# A minibinder for a bacterial SMI1/KNR4 family protein

The target is a bacterial SMI1/KNR4 family protein: MDNILQKRIEKLVDSDNALRGRPATDNEIKDAEINLNIKFDTQYIDFIKIFGGAFCGIAIHAFDNGDMIGNETVTELTQRFRQYTTNLSDELMNSYVISDDGAGNPILISRTGHVLIYFHDSGETEVLHTTFNDLLNQALS

The starting binder is: MSLKEQIAEQAAKLNLATEGDIYFMPIKPRPDGKALVRAYFVGEMSDAELEMFLRILKIMVDFRADE

Predicted structure:
């Protein structure tokens, strides 16, 4: 995690503990990787090991989320996406859901660390950012 | 002042786009000239959800004022 970005996030979430969750453990990360058959992105891991599920201009789900995020874990969001989405591409099968746009379109991280959005009405996928930290920097602006 | 009126006041300080009772938090400018946003459907929120959303908006207003 870039120190400037981490300090910006701390400034925001430390103002109210409802904006952040409990830091993720290595066991939670390992168990979720096995359950979902994925590898989590290193920038996402760095974030959740400090903040858990937290609000950073956008709600980021992890294993324990701040009250303002909602209770759904990254594992549950990803399982639901896979259950209700037909014809998943190899890219989407290796991605996990970390957020959404409020209109039913999940925001995911791919195997290569790209931030994606899936538009459920069209079945189209768009790259929002090439890294998770770019998503966070944009959401904090 | 009602919760919805307080939300409108704070959203205006953040310059959020709105459409009726829907508030849009920017995520990313898109190549097609549209902005990707997260929608908050305030008209469908319970009082508890309104209080949480208002609390988020006030925090974001304070955060941006300090930067």
């Amino acid at each position: 995690m870039d120190n400037i970005l981490q300090k910006r996030i701390e400034k925001l979430v430390d103002s109210d503990n409802a904006l952040r969750g409990r830091p993720a453990t290595d066991n939670e990360i390992k168990d979720a990787e096995i359950n979902l058959n994925i590898k989590f992105d290193t920038q996402y891991i760095d974030f959740i090991k400090i903040f858990g599920g937290a609000f950073c201009g956008i709600a980021i789900h992890a294993f324990d989320n701040g009250d303002m995020i909602g209770n759904e874990t990254v594992t549950e969001l990803t399982q639901r996406f896979r259950q209700y989405t037909t014809n998943l591409s190899d890219e989407l099968m290796n991605s996990y859901v970390i957020s959404d746009d409020g209109a039913g379109n999940p925001i995911l991280i791919s195997r290569t660390g790209h931030v994606l959005i899936y538009f459920h009405d069209s079945g189209e996928t768009e790259v929002l950012h090439t890294t998770f930290n770019d998503l966070l920097n944009q959401a904090l602006s | 002042m009602s919760l919805k009126e307080q939300i409108a006041e704070q959203a205006a300080k953040l310059n959020l786009a709105t459409e009726g009772d829907i508030y849009f938090m920017p995520i990313k400018p898109r190549p097609d000239g549209k902005a990707l946003v997260r929608a908050y459907f305030v008209g469908e929120m319970s009082d508890a959800e309104l209080e949480m959303f208002l609390r988020i908006l006030k925090i974001m207003v304070d955060f941006r004022a300090d930067e």

All structures and effects described here are computed predictions, untested by experiment.

## The second strand and the second helix

The combined R30→A, A39→L and M60→G edits are predicted to compromise affinity severely relative to the template, meaning the best design so far. In the template, R30 forms a salt bridge with target E126, A39 shares a backbone hydrogen bond with target D101, and M60 rests on target L12 and F55. The variant cannot be placed reliably on the target, and no single edit can be blamed.

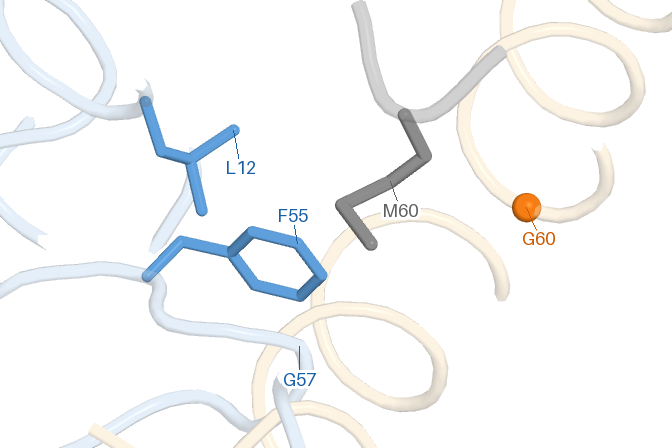
M60→G laid onto the template's pose near target L12, F55 and G57, with the old side chain gray, the new one orange and target residues blue. Each close-up shows one of several predicted models, with close polar atoms joined by dashes; the text goes by what most predictions agree on, which may be fewer bonds.

The expected effect of R38→N on affinity is detrimental. On the binder's second strand, arginine pairs with target D100 and lies against D101 and G102. Asparagine still reaches the latter two but loses D100, which probably accounts for the cost.

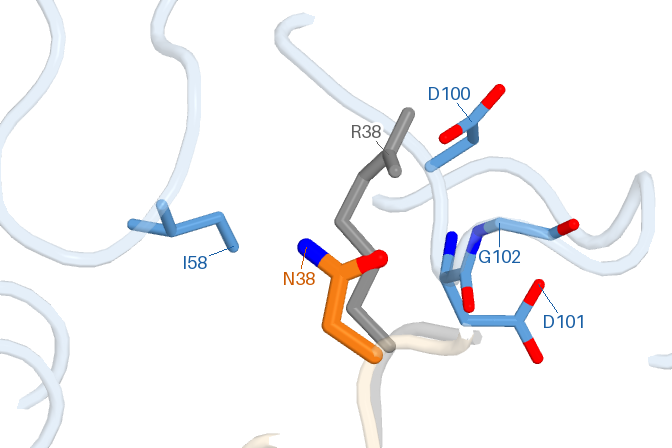
R38→N beside target I58, D100, D101 and G102.

Introducing R55→S into the binder greatly decreases its predicted affinity. The arginine, on the second helix, forms a salt bridge with target D16 and leans on target M68. No dependable pose emerges with serine, which is presumably too short for either role and lacks the charge.

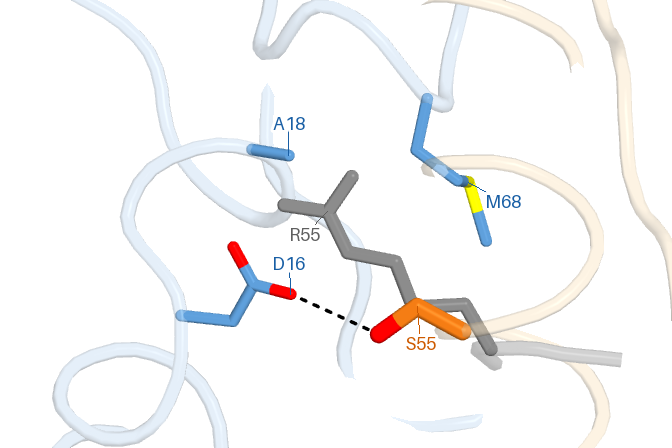
R55→S beside target D16, A18 and M68.

If the binder is given D66→S, it is expected to bind better. Aspartate, at the end of the second helix, touches target K11 and hydrogen-bonds to it through the backbone, whereas serine only grazes it. These contacts do not explain the gain. S66 enters the template.

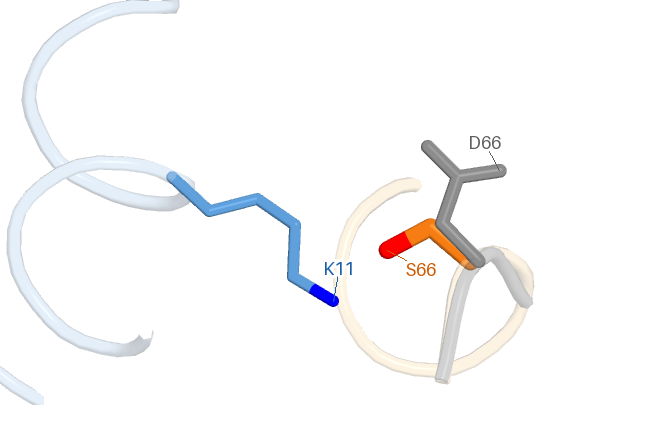
D66→S beside target K11.

The variant with A39→Q, F41→S and M60→Y shows reduced binding in the model. Q39 keeps the backbone bond to target D101, while S41 loses a faint contact with target G102. Y60 hydrogen-bonds to the backbone of target A139 and L140 but leaves L12 and F55. Uncovering that hydrophobic patch may be costly, although the edit is not tested alone.

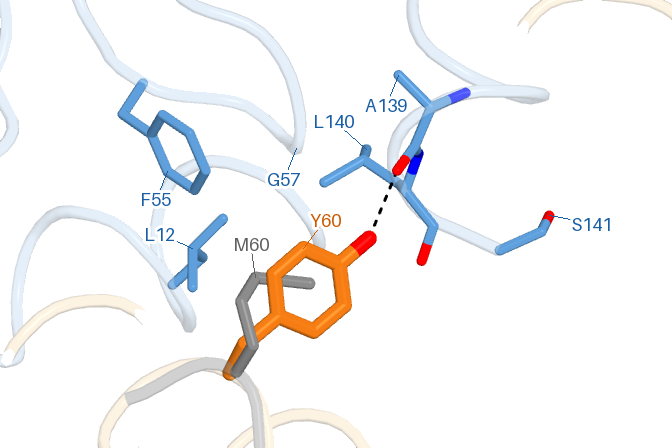
M60→Y among target L12, F55, G57, A139 and L140.

Together, V37→K, M60→L and E67→W compromise predicted affinity. Binder position 37 only brushes target D101 either way. L60 retains target L12 and F55 but loses G57, and the terminal W67 lies against target R8 where glutamate makes a salt bridge. The missing charge pair is one plausible cause.

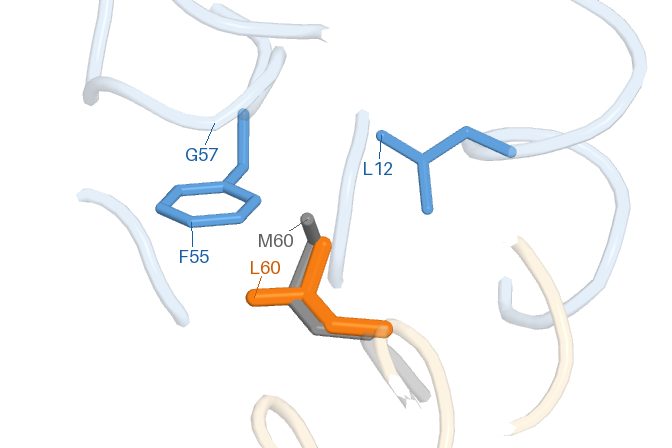
M60→L beside target L12, F55 and G57.

## The strand contacts and the binder's C-terminal end

The computed effect of L36→F, M52→Q and F63→A on affinity is strongly detrimental. In the template, L36 sits on target I117 and L128, M52 on target M68, and F63 on target K11, L12 and L140. The variant has no trustworthy pose, perhaps because these largely nonpolar contacts are all disturbed at once.

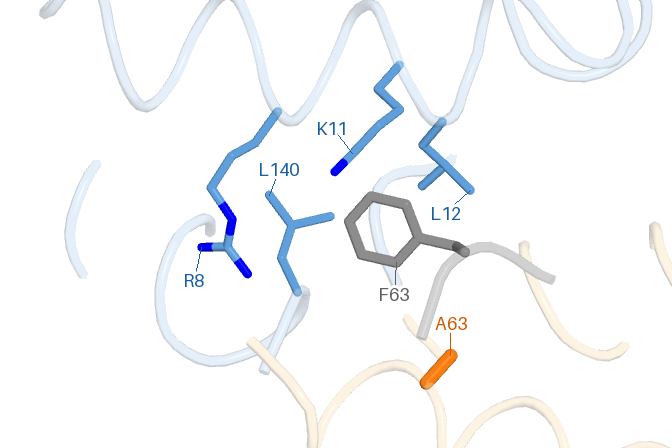
F63→A laid onto the template's pose, near target R8, K11, L12 and L140.

Introducing L36→I into the binder greatly increases its predicted affinity. Both isomers touch I117 and L128 on the target's strands, so the contacts alone do not explain the difference. Isoleucine branches at its β-carbon, a shape that favors strands, and it may steady the binder's second strand or fit this surface more closely. I36 is carried forward.

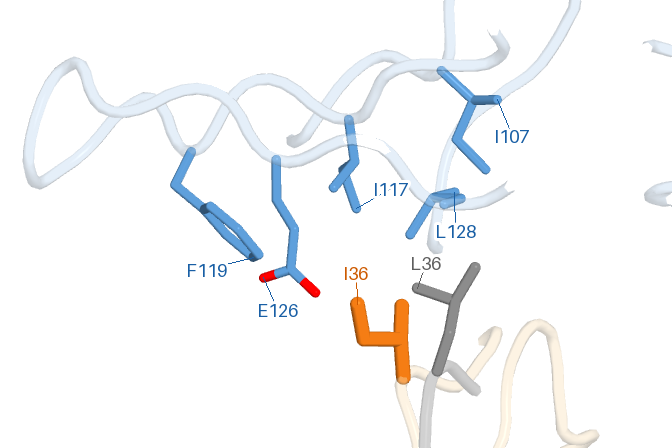
L36→I among target I107, I117, F119, E126 and L128.

Given Y40→L, the binder is expected to bind much worse. Tyrosine only skims target F55, and leucine makes no lasting contact. Elsewhere, binder I27 loses target I58 and D101, and binder R38 loses target G102. The ring may therefore support the arrangement of the binder's strands despite having little direct contact with the target.

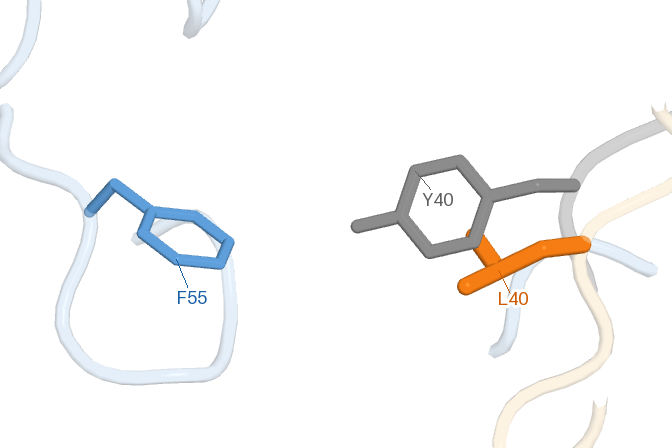
Y40→L beside target F55.

The I36→M variant shows sharply reduced predicted binding. Methionine keeps target I117 and L128 and adds F119, while the distant binder S66 loses a backbone hydrogen bond to target K11. Like leucine, methionine lacks β-branching, which supports the idea that shape matters more here than reach.

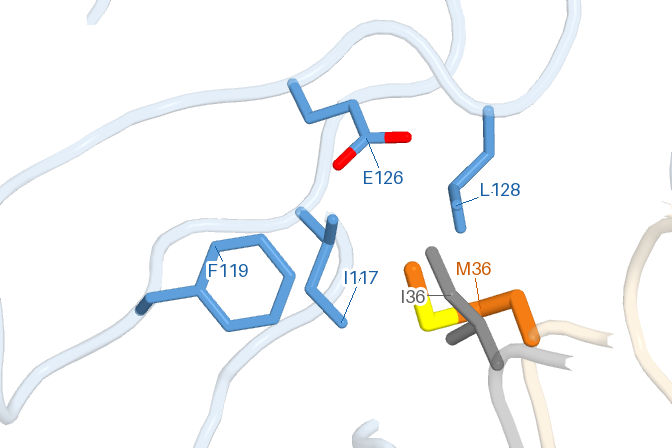
I36→M beside target I117, F119, E126 and L128.

The A39→L, F63→L and E67→F edits jointly compromise modelled affinity by a wide margin. The backbone bond from position 39 to target D101 again survives. However, L63 keeps target K11 while losing L12 and L140, and F67 touches target R8 without a salt bridge. Either loss could loosen the binder's C-terminal end.

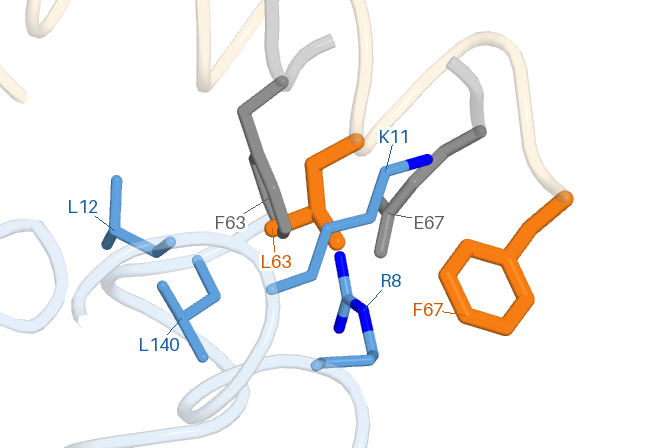
F63→L and E67→F beside target R8, K11, L12 and L140.

## The target's acidic loop and the surface around target M68

No real effect on affinity is expected from R38→H. In this template, arginine hydrogen-bonds to the backbone of target D100 and lies along D101 and G102. Histidine preserves those contacts and also rests against D100, so a full positive charge seems dispensable. The template keeps R38.

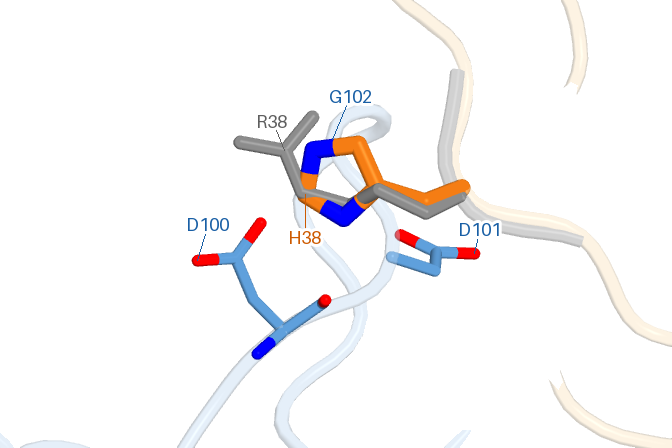
R38→H beside target D100, D101 and G102.

Introducing M52→I leaves predicted affinity essentially unchanged. From the second helix, methionine touches target D67 and M68, and isoleucine touches only M68. Either nonpolar side chain appears adequate, and M52 stays.

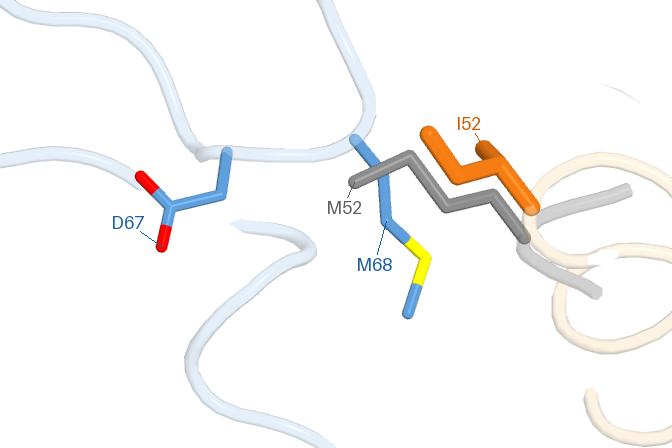
M52→I beside target D67 and M68.

If the binder is given R30→K, V37→G and F41→Y, it is predicted to bind better. K30 preserves the loop's salt bridge to target E126, G37 remains in marginal contact with target D101, and Y41 brushes target A103 as well as G102. Binder I27 also gains target I107. A subtle settling of the strands may be responsible, but no edit can be singled out. All three join the template.

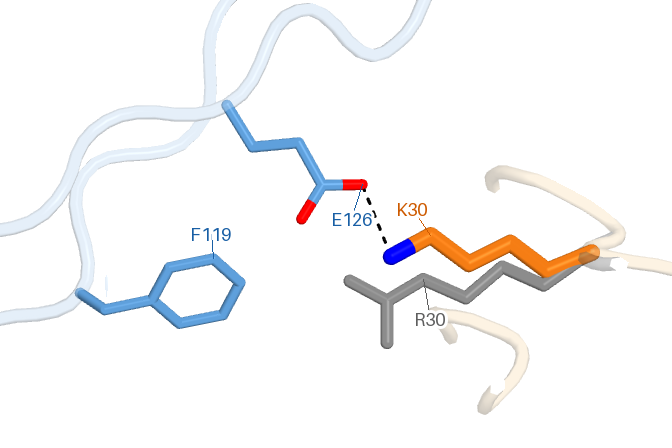
R30→K beside target F119 and E126.

The variant with K34→G, R38→H and I56→L shows about the same computed binding. Binder loop position 34 has no stable target contact either way, and L56 covers target F55 and M68 as isoleucine does. H38 gives up the salt bridge to target D100 but hydrogen-bonds to the backbone of D100 and G102, which may compensate. The edits are not retained.

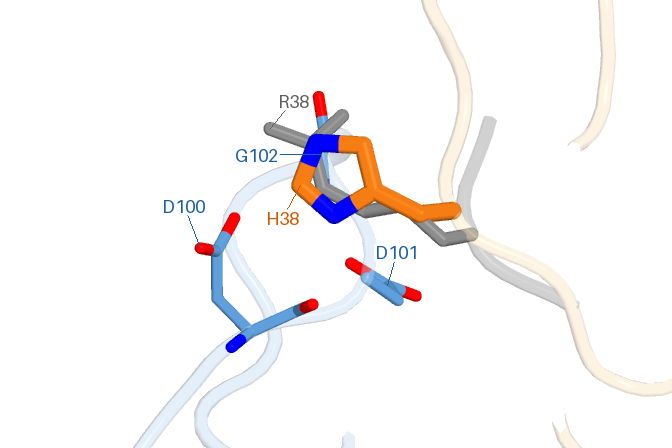
R38→H with target D100, D101 and G102.

The R38→L edit compromises predicted affinity. Leucine leaves the target's D100–G102 loop for target I58, while binder I27 loses target I58 and I107. Taken with asparagine and histidine, this suggests that position 38 needs a polar side chain that stays engaged with target D100.

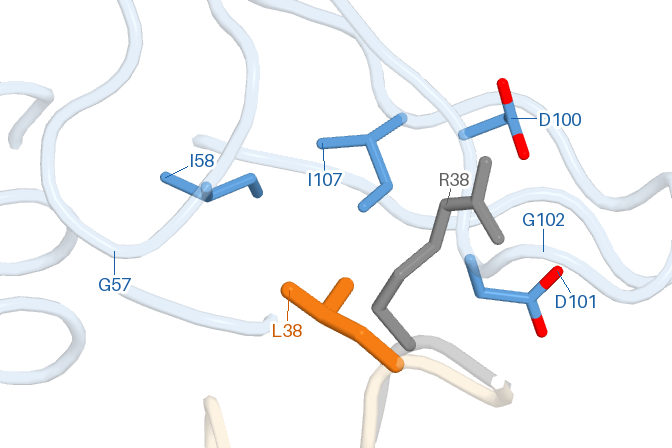
R38→L among target I58, D100, D101, G102 and I107.

## The patch around target L12 and L140

The predicted effect of K28→L, K30→T and F63→I on affinity is severely detrimental. On the binder's first strand, L28 still touches target L128 but loses the hydrogen bond to its backbone. T30 loses the salt bridge to target E126, and I63 keeps target R8 and K11 without reaching L12 or L140. Any of these losses could contribute, and the last echoes the behavior of leucine at position 63.

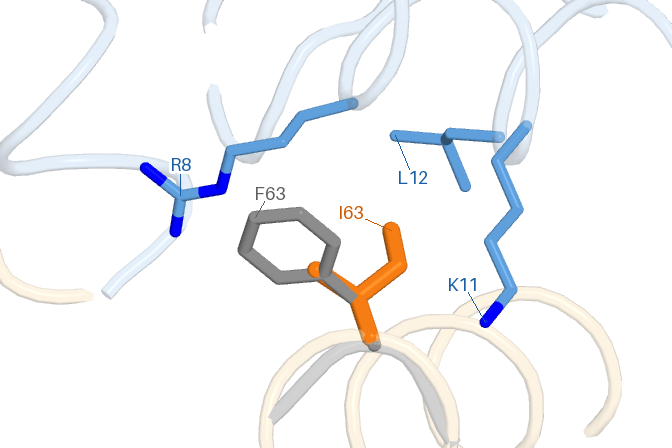
F63→I near target R8, K11 and L12, with the template laid onto the variant's pose.

Introducing A12→E, Y41→R and F63→Y leaves modelled affinity about the same. Position 12, in the binder's first helix, makes no persistent target contact, and R41 gains a hydrogen bond to the backbone of target G102. Y63 retains target K11, L12 and L140 and hydrogen-bonds to the backbone of target R8. An aromatic ring thus seems able to span a patch that leucine and isoleucine cannot. The template is unchanged.

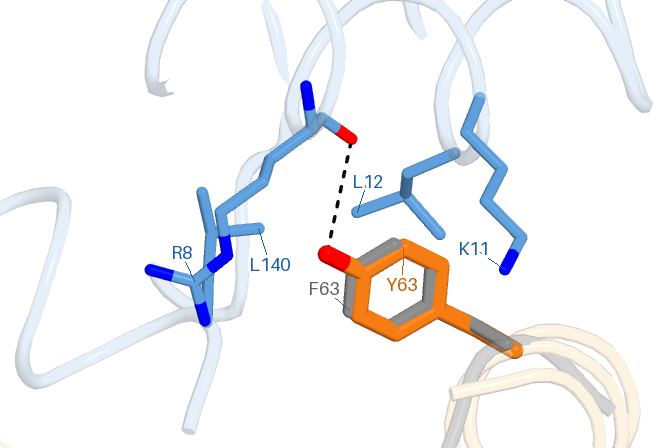
F63→Y beside target R8, K11, L12 and L140.

## The whole interface

The best design carries R30→K, L36→I, V37→G, F41→Y and D66→S. Its interface is modelled with confidence, and it is predicted to bind far better than the starting binder.

Its sequence is: MSLKEQIAEQAAKLNLATEGDIYFMPIKPKPDGKAIGRAYYVGEMSDAELEMFLRILKIMVDFRASE

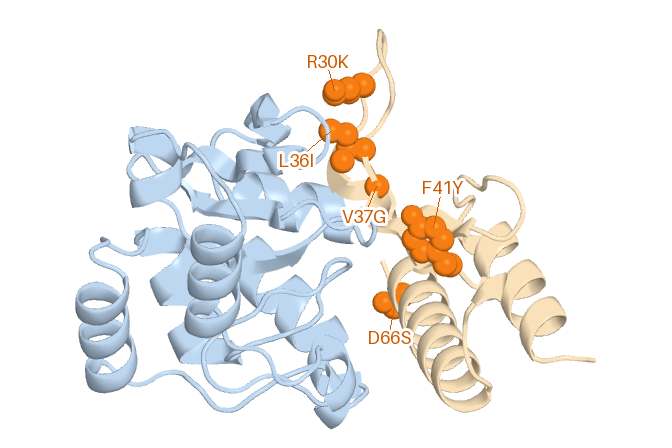
The final complex, with the target pale blue, the binder pale orange and side chains that differ from the start as orange spheres.

On the binder's strands, the predictions favor isoleucine at position 36 against target I117 and L128, tyrosine at 40, and arginine or histidine at 38 against the target's D100 loop. Hydrogen bonds involving the backbone tie binder I27, K28 and A39 to target H129, L128 and D101, respectively.

Along the second helix, they favor nonpolar side chains at 52, 56 and 60 over target M68, F55 and L12, an aromatic ring at 63 reaching target L12 and L140, and serine over aspartate at 66. The preferred designs also match the target's charges, with binder K30 facing target E126, binder R55 facing target D16, and binder E67 facing target R8. The evidence for positions 28, 30, 56, 60, 63 and 67 comes only from combined edits and is less certain.

The predictions argue against serine at 55, leucine at 40, leucine or methionine at 36, and asparagine or leucine at 38. More tentatively, they disfavor replacing binder M60, removing the ring at 63, or giving up the charges at 30 and 67.